# Antibody variants against a bacterial glutaredoxin domain-containing protein

The surface that this antibody Fv covers on its target, a bacterial glutaredoxin domain-containing protein, spans a helix, neighbouring strands and the loops around them. It mixes exposed hydrophobic side chains with both acidic and basic ones.

Target sequence: MTDGNTGTTVVYWRKMCGFCARLLGELEQAGVDVELRDIWEDPEAAALSARERGGRDGPTVVLPDGRAITNPPPDALIAHLTAGS

Starting Fv: VH: QVQLVESGGGVVRPGRSLRLSCAASGFTFSDHDMNWVRQAPGKGLEWVAYIRRSGSSKYYRDSVKGRFTISRDDSKNTLYLQMNSLRTEDTAVYYCARERPIPRVIISVATGMDVWGLGTTVTVSS VL: DIVMTQSPLSLSVTPGEPASISCRSSQSLLDSDGYMILDWYLQKPGHSPQLLIYLISKRFSGVPDRFSGSGSGTEYTLKISRVEAEDVGVYYCMQSTQLPYTFGQGTKLEIK

The two are predicted to dock like this:
């Protein structure tokens, strides 16, 4: 459960994305809860993801403080999310 | 308890049509993307068609595009393959296969086709 | 289309001995997706295919730990540390990173 100051981590992902599959698998193994946005089903999520990653590939992660990170290394993201919880 | 059962195969002449059905039970059918995969006698596996869980997108191997139509009816827990203008090279056992579920709330990375039907045989011969 | 090429296409193994099956892709996805979504299936004689390994190296539920997968880039491997009689059948790799999904030709494993 996030506290009132941090919000929720949101992961923008799609099927048939190797980077996405790896990140989600590592988050699952670590027991880290995030909100998911399927960019193939949600046009607004698709637009946000496209703006944030530019021409880069991979999932877009929006941290509780609103910062967007394109394709973060799973270990680094997990360390960040679990250290601040 | 999780099960897929295909039906509708048969022996037909080239140029004819068949409709395959795949009845799903024991799981929430609407959570899964679905595939048809075929196997010609003595040959390997060949992907045929894919349909997204909402029915929103359908994709086909080039050799069946324009002839085959994949569809689903989630209210009947059934996947379909309408096969028109059949050719001898379409002769195969046809399997339906579910993909592992698309995550909704809890992260679960799951790839692969984890449940396959028993297959239904389509023979196209003159 | 991404072509998946398996080798060997057939092997005979003495029970208790290891087996190794290669799968090579015609393309590396390191620049576009970073990781191939690559799965392994076993089709036992007279049966439908069954999932063994997903996402290169993760064992599907109920699959014995003598099965392992590895690889990256264009080279992927399925290993069986000690082959048992129940392992007989045809093994397929498949990529599902891009449509069309494509299978390798299959590798038939037999007991010597």
């Amino acid at each position: 459960m996030t506290d009132g100051n941090t919000g929720t981590t949101v992961v923008y992902w799609r099927k048939m994305c190797g980077f996405c599959a790896r990140l989600l698998g590592e988050l699952e193994q670590a027991g880290v809860d995030v909100e998911l946005r399927d960019i193939w089903e949600d046009p607004e999520a698709a637009a946000l993801s496209a703006r944030e990653r530019g021409g880069r590939d991979g999932p877009t992660v929006v941290l509780p403080d609103g910062r967007a990170i394109t394709n973060p290394p799973p270990d680094a993201l997990i360390a960040h999310l679990t250290a601040g919880s | 308890q999780v099960q897929l059962v295909e039906s509708g195969g048969g022996v037909v002449r080239p140029g004819r049509s068949l409709r395959l059905s795949c009845a799903a039970s024991g799981f929430t059918f609407s959570d899964h993307d679905m595939n048809w995969v075929r196997q010609a006698p003595g040959k390997g596996l060949e992907w045929v068609a894919y349909i997204r869980r909402s029915g929103s997108s359908k994709y086909y191997r080039d050799s069946v595009k324009g002839r085959f139509t994949i569809s689903r009816d989630d209210s009947k827990n059934t996947l379909y393959l309408q096969m028109n203008s059949l050719r001898t090279e379409d002769t195969a056992v046809y399997y339906c296969a579910r993909e592992r579920p698309i995550p909704r709330v809890i992260i679960s990375v799951a790839t692969g086709m984890d449940v396959w039907g028993l297959g239904t045989t389509v023979t196209v011969s003159s | 289309d991404i072509v998946m090429t398996q080798s060997p296409l057939s092997l005979s193994v003495t029970p208790g001995e290891p087996a190794s099956i290669s799968c090579r892709s015609s393309q590396s996805l390191l620049d576009s997706d970073g990781y191939m979504i690559l799965d392994w299936y076993l089709q036992k004689p007279g049966h439908s295919p069954q999932l063994l390994i997903y996402l290169i190296s993760k064992r599907f539920s109920g699959v014995p730990d003598r099965f392992s997968g590895s690889g990256s880039g264009t080279e992927y491997t399925l290993k069986i540390s000690r082959v048992e009689a129940e392992d007989v059948g045809v093994y397929y790799c498949m990529q599902s990173t891009q449509l069309p999904y494509t299978f390798g030709q299959g590798t038939k494993l037999e007991i010597k």

None of these antibodies has been made or assayed, so every structure and effect on binding is a prediction. Numbering is sequential along each chain and follows no antibody scheme. Binder residues are labelled heavy or light, and unlabelled numbered residues are the target's.

In the starting complex, heavy CDR-H3 lies across the helix and strands, heavy CDR-H2 meets Asp38, Trp40 and Glu41, and the light chain covers Met16 and the beginning of the helix. Each mutant is compared with the parent sequence, meaning the best design up to that point.

1. Heavy T111Y replaces a CDR-H3 threonine that has no stable contact with the target. By the model, the mutant is more likely to bind, and it becomes the parent sequence. The tyrosine rests against Ala21, while light Leu55 loses its packing there and heavy Pro103 leaves Trp13. The larger ring probably reaches helix surface that threonine cannot.

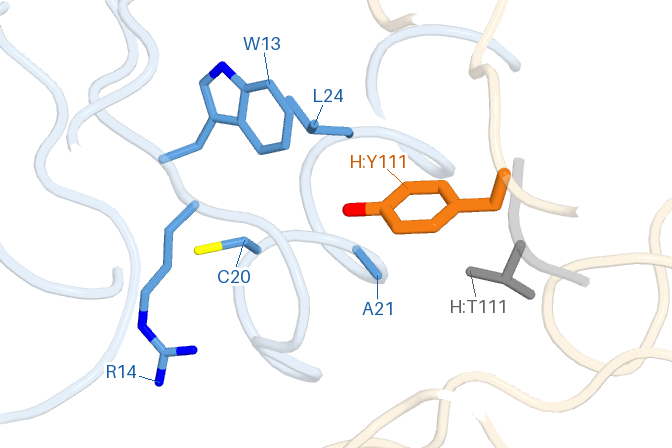
Heavy T111Y is shown with the old side chain in gray, the new in orange, and target Trp13, Cys20, Ala21 and Leu24 in blue. Throughout, dashed lines are the polar contacts of just the one model drawn; only those that persist from model to model count as bonds in the text.

2. Heavy R52K and heavy I102Y alter an arginine that pairs with Glu41, lies against Trp40 and hydrogen-bonds to its backbone, and an isoleucine touching Trp13. The model rates this mutant less likely to bind. Lysine forms salt bridges with Asp38 and Glu41 but gives up Trp40, and tyrosine contacts Trp13 and Lys15. Losing arginine's flat guanidinium group beside Trp40 may be the cost, though neither mutation is isolated.

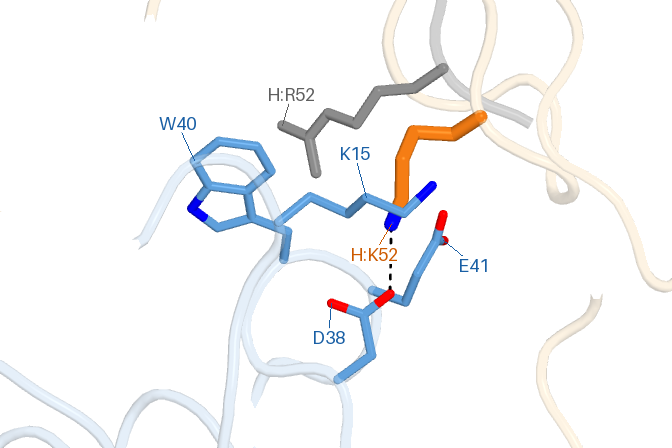
Heavy R52K appears among target Lys15, Asp38, Trp40 and Glu41.

3. Light S32G and light I37Y change two CDR-L1 residues, a serine grazing Asp57 and an isoleucine seated against Met16, Gly18 and Ala21. Binding is far less likely by the model. No reliable pose emerges, so the new contacts are unknown. Tyrosine may crowd the start of the helix, or glycine may loosen the binder's loop.

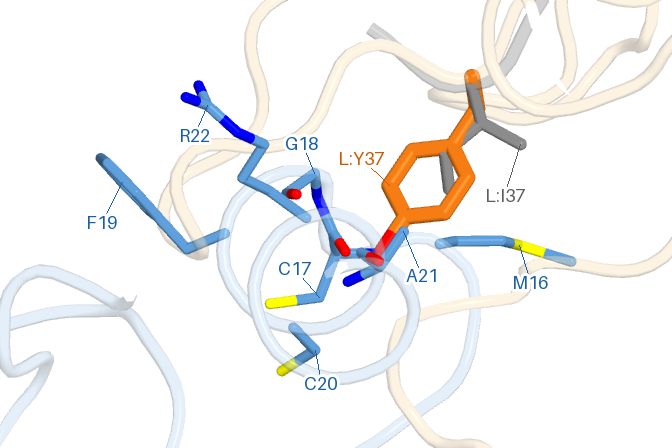
Light I37Y is laid onto the parent's pose, beside target Met16 through Arg22.

4. Heavy Y111R exchanges the ring lying on Ala21 for a flexible, charged side chain. The result is predicted to be less likely to bind, and tyrosine stays. Arginine finds no lasting partner, and nearby packing on Gly25, Glu28 and Val34 is lost, although heavy Tyr50 gains Lys15. The small nonpolar patch at Ala21 seems to suit a ring better than a charge.

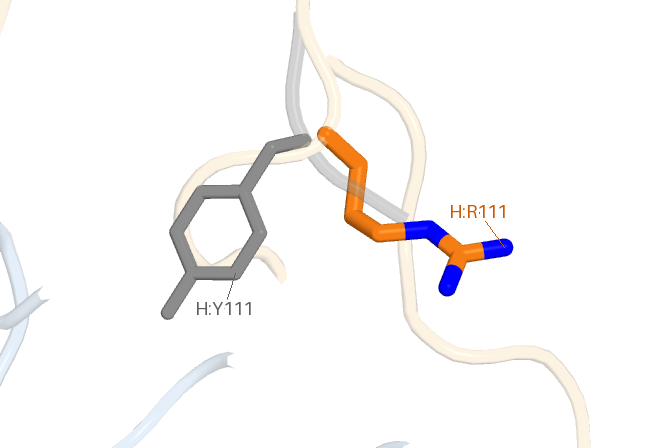
Heavy Y111R is shown with the parent laid onto the new pose and no target residue near enough to draw.

5. Light I37P and light L55I replace the isoleucine on Met16, Gly18 and Ala21 and a CDR-L2 leucine that brushes Ala21 and Gly25. The model finds this mutant far less likely to bind and cannot place it with confidence. Proline may distort the backbone and remove packing. The parallel with mutant 3 points to light position 37, but both carry a second mutation.

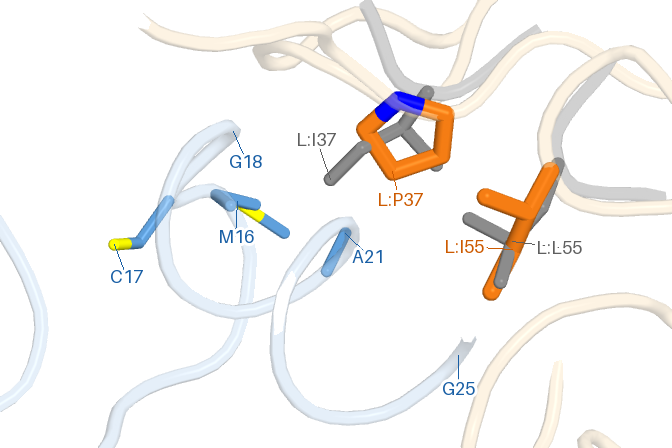
Light I37P and L55I are drawn with target Met16, Gly18, Ala21 and Gly25.

6. Heavy I106Y enlarges a CDR-H3 residue nestled among Leu24, Glu28, Val34 and Leu36. By the model, the mutant is about as likely to bind as the parent sequence, which is retained. Tyrosine only skims Val34, and heavy Val109 loses Leu24. The contacts do not explain why this lost packing is tolerated.

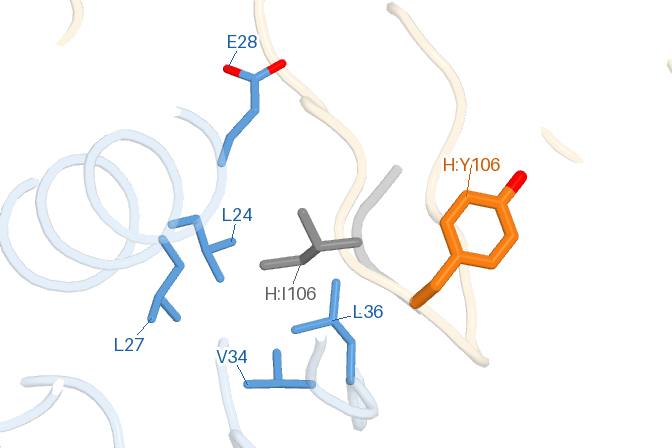
Heavy I106Y is shown near target Leu24, Leu27, Glu28, Val34 and Leu36.

7. Heavy R53E and light D33R reverse two charges. The original arginine pairs with Asp38 and touches Glu41, and the aspartate shares a backbone hydrogen bond with Phe19. Together the mutations make binding less likely in the model. Glutamate keeps only a glancing contact with Glu41, as does the new arginine with Gly18 and Phe19. Repulsion from the target's acidic patch, the lost backbone bond, or both could be responsible.

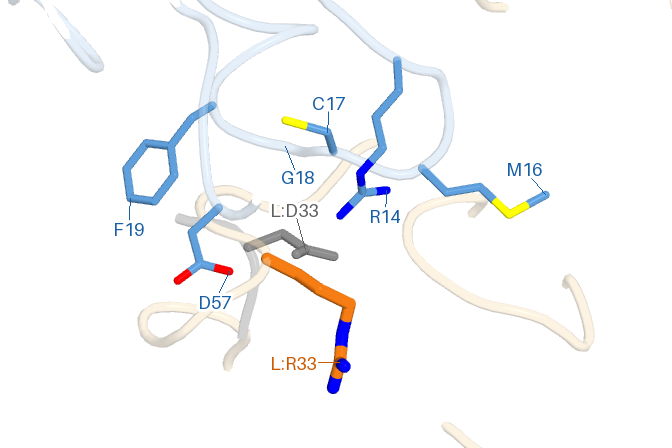
Light D33R appears with target Arg14, Gly18, Phe19 and Asp57.

8. Heavy P103K and light L99V change a CDR-H3 proline at the fringe of Leu36 and a CDR-L3 leucine against Met16. This mutant is more likely to bind, by the model, and both mutations are carried forward. Each new residue keeps its predecessor's contact, while heavy Tyr59 gains Met16 and heavy Ile106 loses Val34. The smaller valine may let Met16 settle between the chains, though removing the proline could also matter.

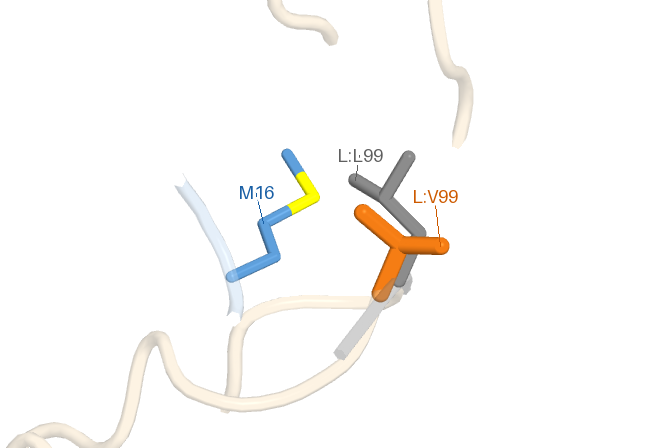
Light L99V is drawn beside target Met16.

9. Heavy I102F and light S32Q replace the isoleucine on Trp13 and the serine near Asp57. The modelled likelihood of binding hardly moves, and neither is kept. Phenylalanine contacts Trp13 and Asp38, and glutamine lightly meets Phe19 and Asp57. An aromatic ring seems acceptable at heavy position 102, which shifts suspicion in mutant 2 toward heavy R52K.

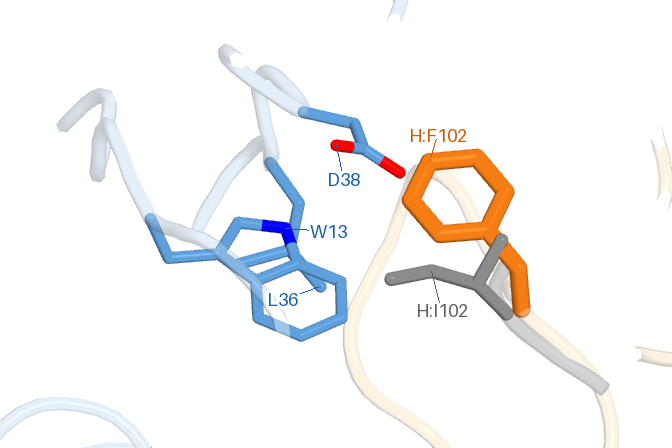
Heavy I102F is shown with target Trp13, Leu36 and Asp38.

10. Heavy D33N neutralizes the CDR-H1 aspartate that forms a salt bridge with Lys15. With this single mutation, the antibody is far less likely to bind by the model. Asparagine makes only marginal contact with Lys15, heavy Ile107 leaves target Asp33, and light Asp33 loses a backbone bond to Gly18. Because the side chain's size is nearly unchanged, the missing charge is the probable cause.

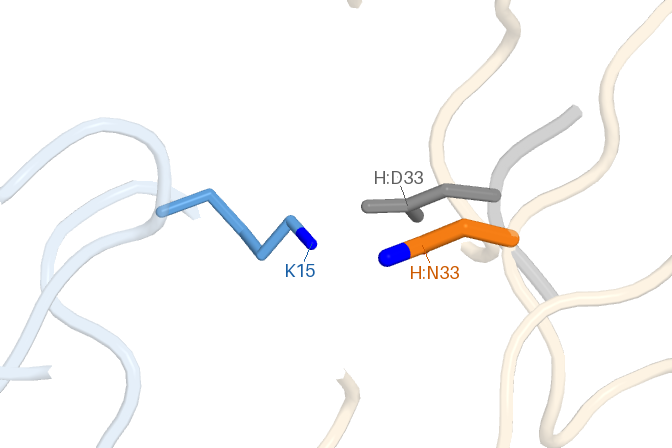
Heavy D33N is drawn next to target Lys15.

11. Light S32G and light L55D alter residues with only faint contacts, the serine to Asp57 and the leucine to Ala21 and Gly25. The model judges the mutant far less likely to bind. Glycine grazes Phe19 and Asp57, and aspartate gains a salt bridge with Arg22, but hydrogen bonds to Gly18 and Gln29 disappear elsewhere. A carboxylate may be costly beside nonpolar helix surface, although the glycine, shared with mutant 3, is also suspect.

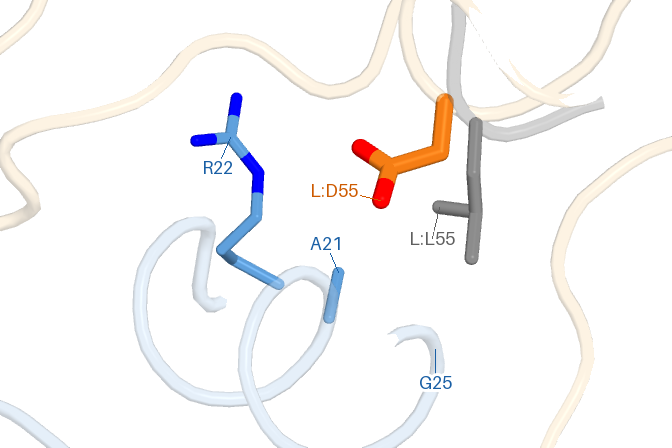
Light L55D appears alongside target Ala21, Arg22 and Gly25.

12. Light L30I moves the branch point of a CDR-L1 side chain that just reaches Phe19. Binding is predicted to be about as likely as before, so the parent sequence stands. Isoleucine makes the same slight contact, as might be expected of a conservative change at the rim.

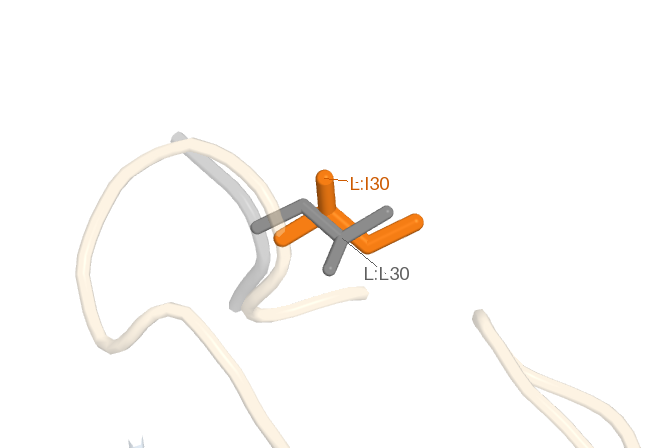
Light L30I is shown with no target residue close enough to draw.

13. Heavy Y111P puts proline in place of the tyrosine covering Ala21. By the model, this leaves the antibody less likely to bind. Proline holds no persistent contact, and interactions with target Gly18 and Asp33 lapse elsewhere. Like threonine and arginine, it apparently cannot supply the ring's packing.

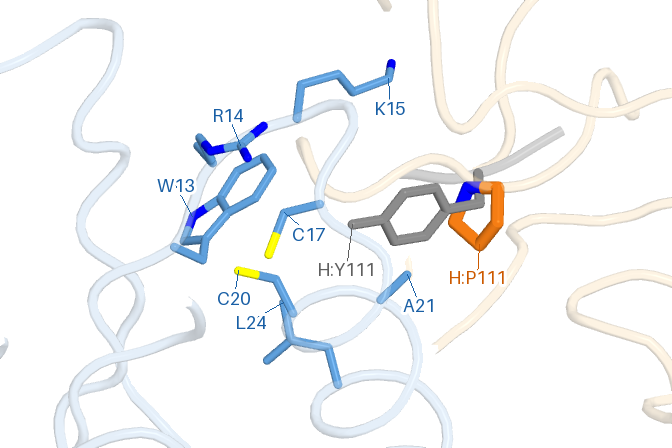
Heavy Y111P is drawn with target Trp13, Lys15, Cys20, Ala21 and Leu24.

14. Heavy S57R and heavy R100P replace a CDR-H2 serine with no regular target partner and a CDR-H3 arginine paired with Glu28. The model rates the combination more likely to bind, and it becomes the parent sequence. The new arginine lies against Trp40, while proline forfeits the salt bridge. Heavy Ile102 gains Lys15, and heavy Ile106 gains Leu24 and Glu28. Covering the tryptophan, stiffening CDR-H3, or both may account for the gain.

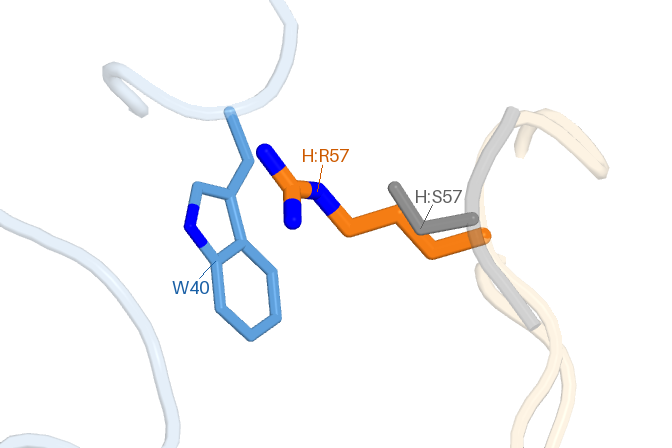
Heavy S57R is shown beside target Trp40.

15. Heavy R53H shortens the CDR-H2 side chain that forms a salt bridge with Asp38. The mutant is roughly as likely to bind, by the model, and is not adopted. Histidine leans on Glu41 instead, and heavy Ile102 loses Lys15. The bridge may be dispensable because heavy Arg52 also pairs with Asp38 in the parent sequence.

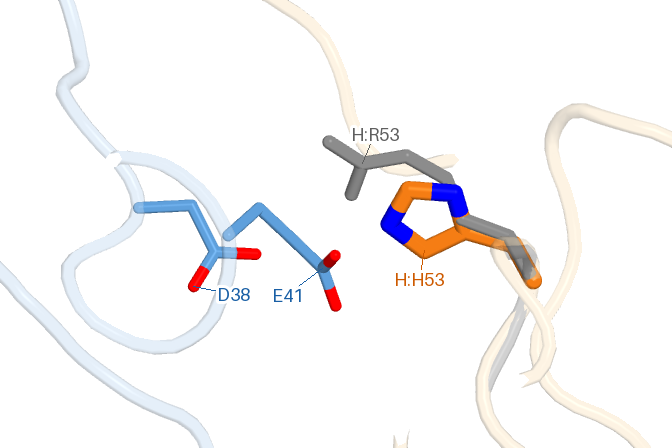
Heavy R53H appears with target Asp38 and Glu41.

16. Heavy V105T and heavy I106L change a valine against target Asp33 and an isoleucine against target Leu24, Glu28, Asp33 and Val34. The predicted likelihood of binding is essentially unchanged, and the parent sequence is kept. Threonine brushes Val34 and Leu36, leucine contacts Leu27, Glu28, Val34 and Leu36, and heavy Val109 loses its hydrogen bond to Glu28. Leucine preserves a backbone bond to Val34, which may help the loop accept different side chains.

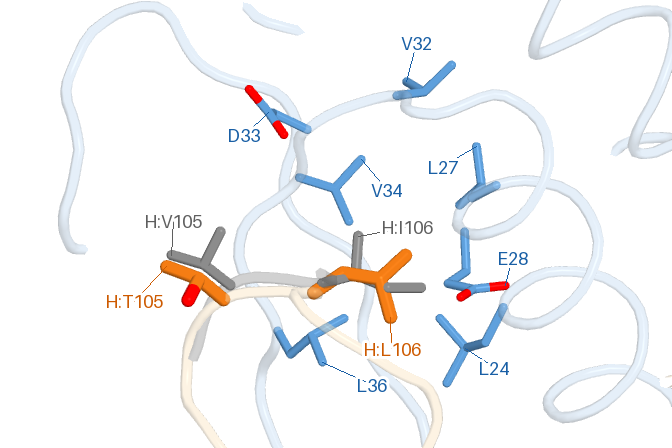
Heavy V105T and I106L are drawn with target Leu24, Leu27, Glu28, Asp33, Val34 and Leu36.

The best design overall is mutant 14, which carries heavy S57R, R100P, P103K and T111Y with light L99V. By the model, it is far more likely to bind than the starting Fv, and its interface is predicted with confidence.

Its sequence: VH: QVQLVESGGGVVRPGRSLRLSCAASGFTFSDHDMNWVRQAPGKGLEWVAYIRRSGSRKYYRDSVKGRFTISRDDSKNTLYLQMNSLRTEDTAVYYCAREPPIKRVIISVAYGMDVWGLGTTVTVSS VL: DIVMTQSPLSLSVTPGEPASISCRSSQSLLDSDGYMILDWYLQKPGHSPQLLIYLISKRFSGVPDRFSGSGSGTEYTLKISRVEAEDVGVYYCMQSTQVPYTFGQGTKLEIK

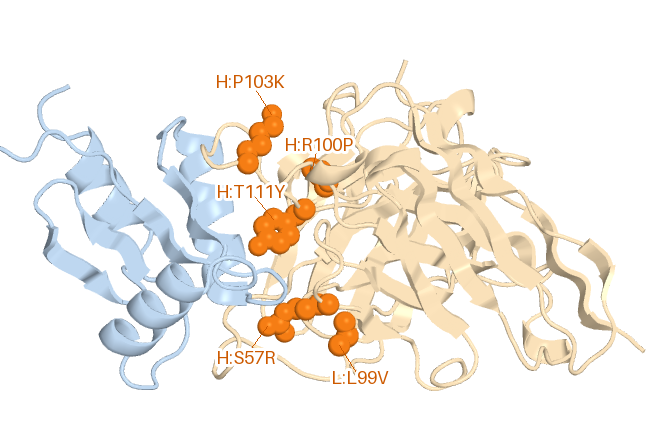
The final complex shows the target in pale blue, the binder in pale orange, and side chains that differ from the start as orange spheres.

Against this target, the predictions favor acidic residues facing Lys15, most clearly heavy Asp33, which is joined by heavy Glu99. They favor tyrosine at heavy position 111 over Ala21, and a hydrophobic enclosure for Met16 made of heavy Tyr50 and Tyr59 with light Val99 and Tyr101. On the less direct evidence of paired mutations, they also favor arginines at heavy positions 52 and 57 for the patch formed by Asp38, Trp40 and Glu41, and isoleucine at light position 37 against the helix. Heavy positions 102, 105 and 106 and light position 30 accept some variation, and heavy position 53 accepts histidine.

The predictions argue against neutralizing heavy Asp33 or placing threonine, arginine or proline at heavy position 111. More tentatively, they disfavor tyrosine or proline at light position 37, glycine at light 32, aspartate at light 55, and reversed charges at heavy 53 and light 33. A new salt bridge alone does not ensure a better prediction when the surrounding contacts are lost.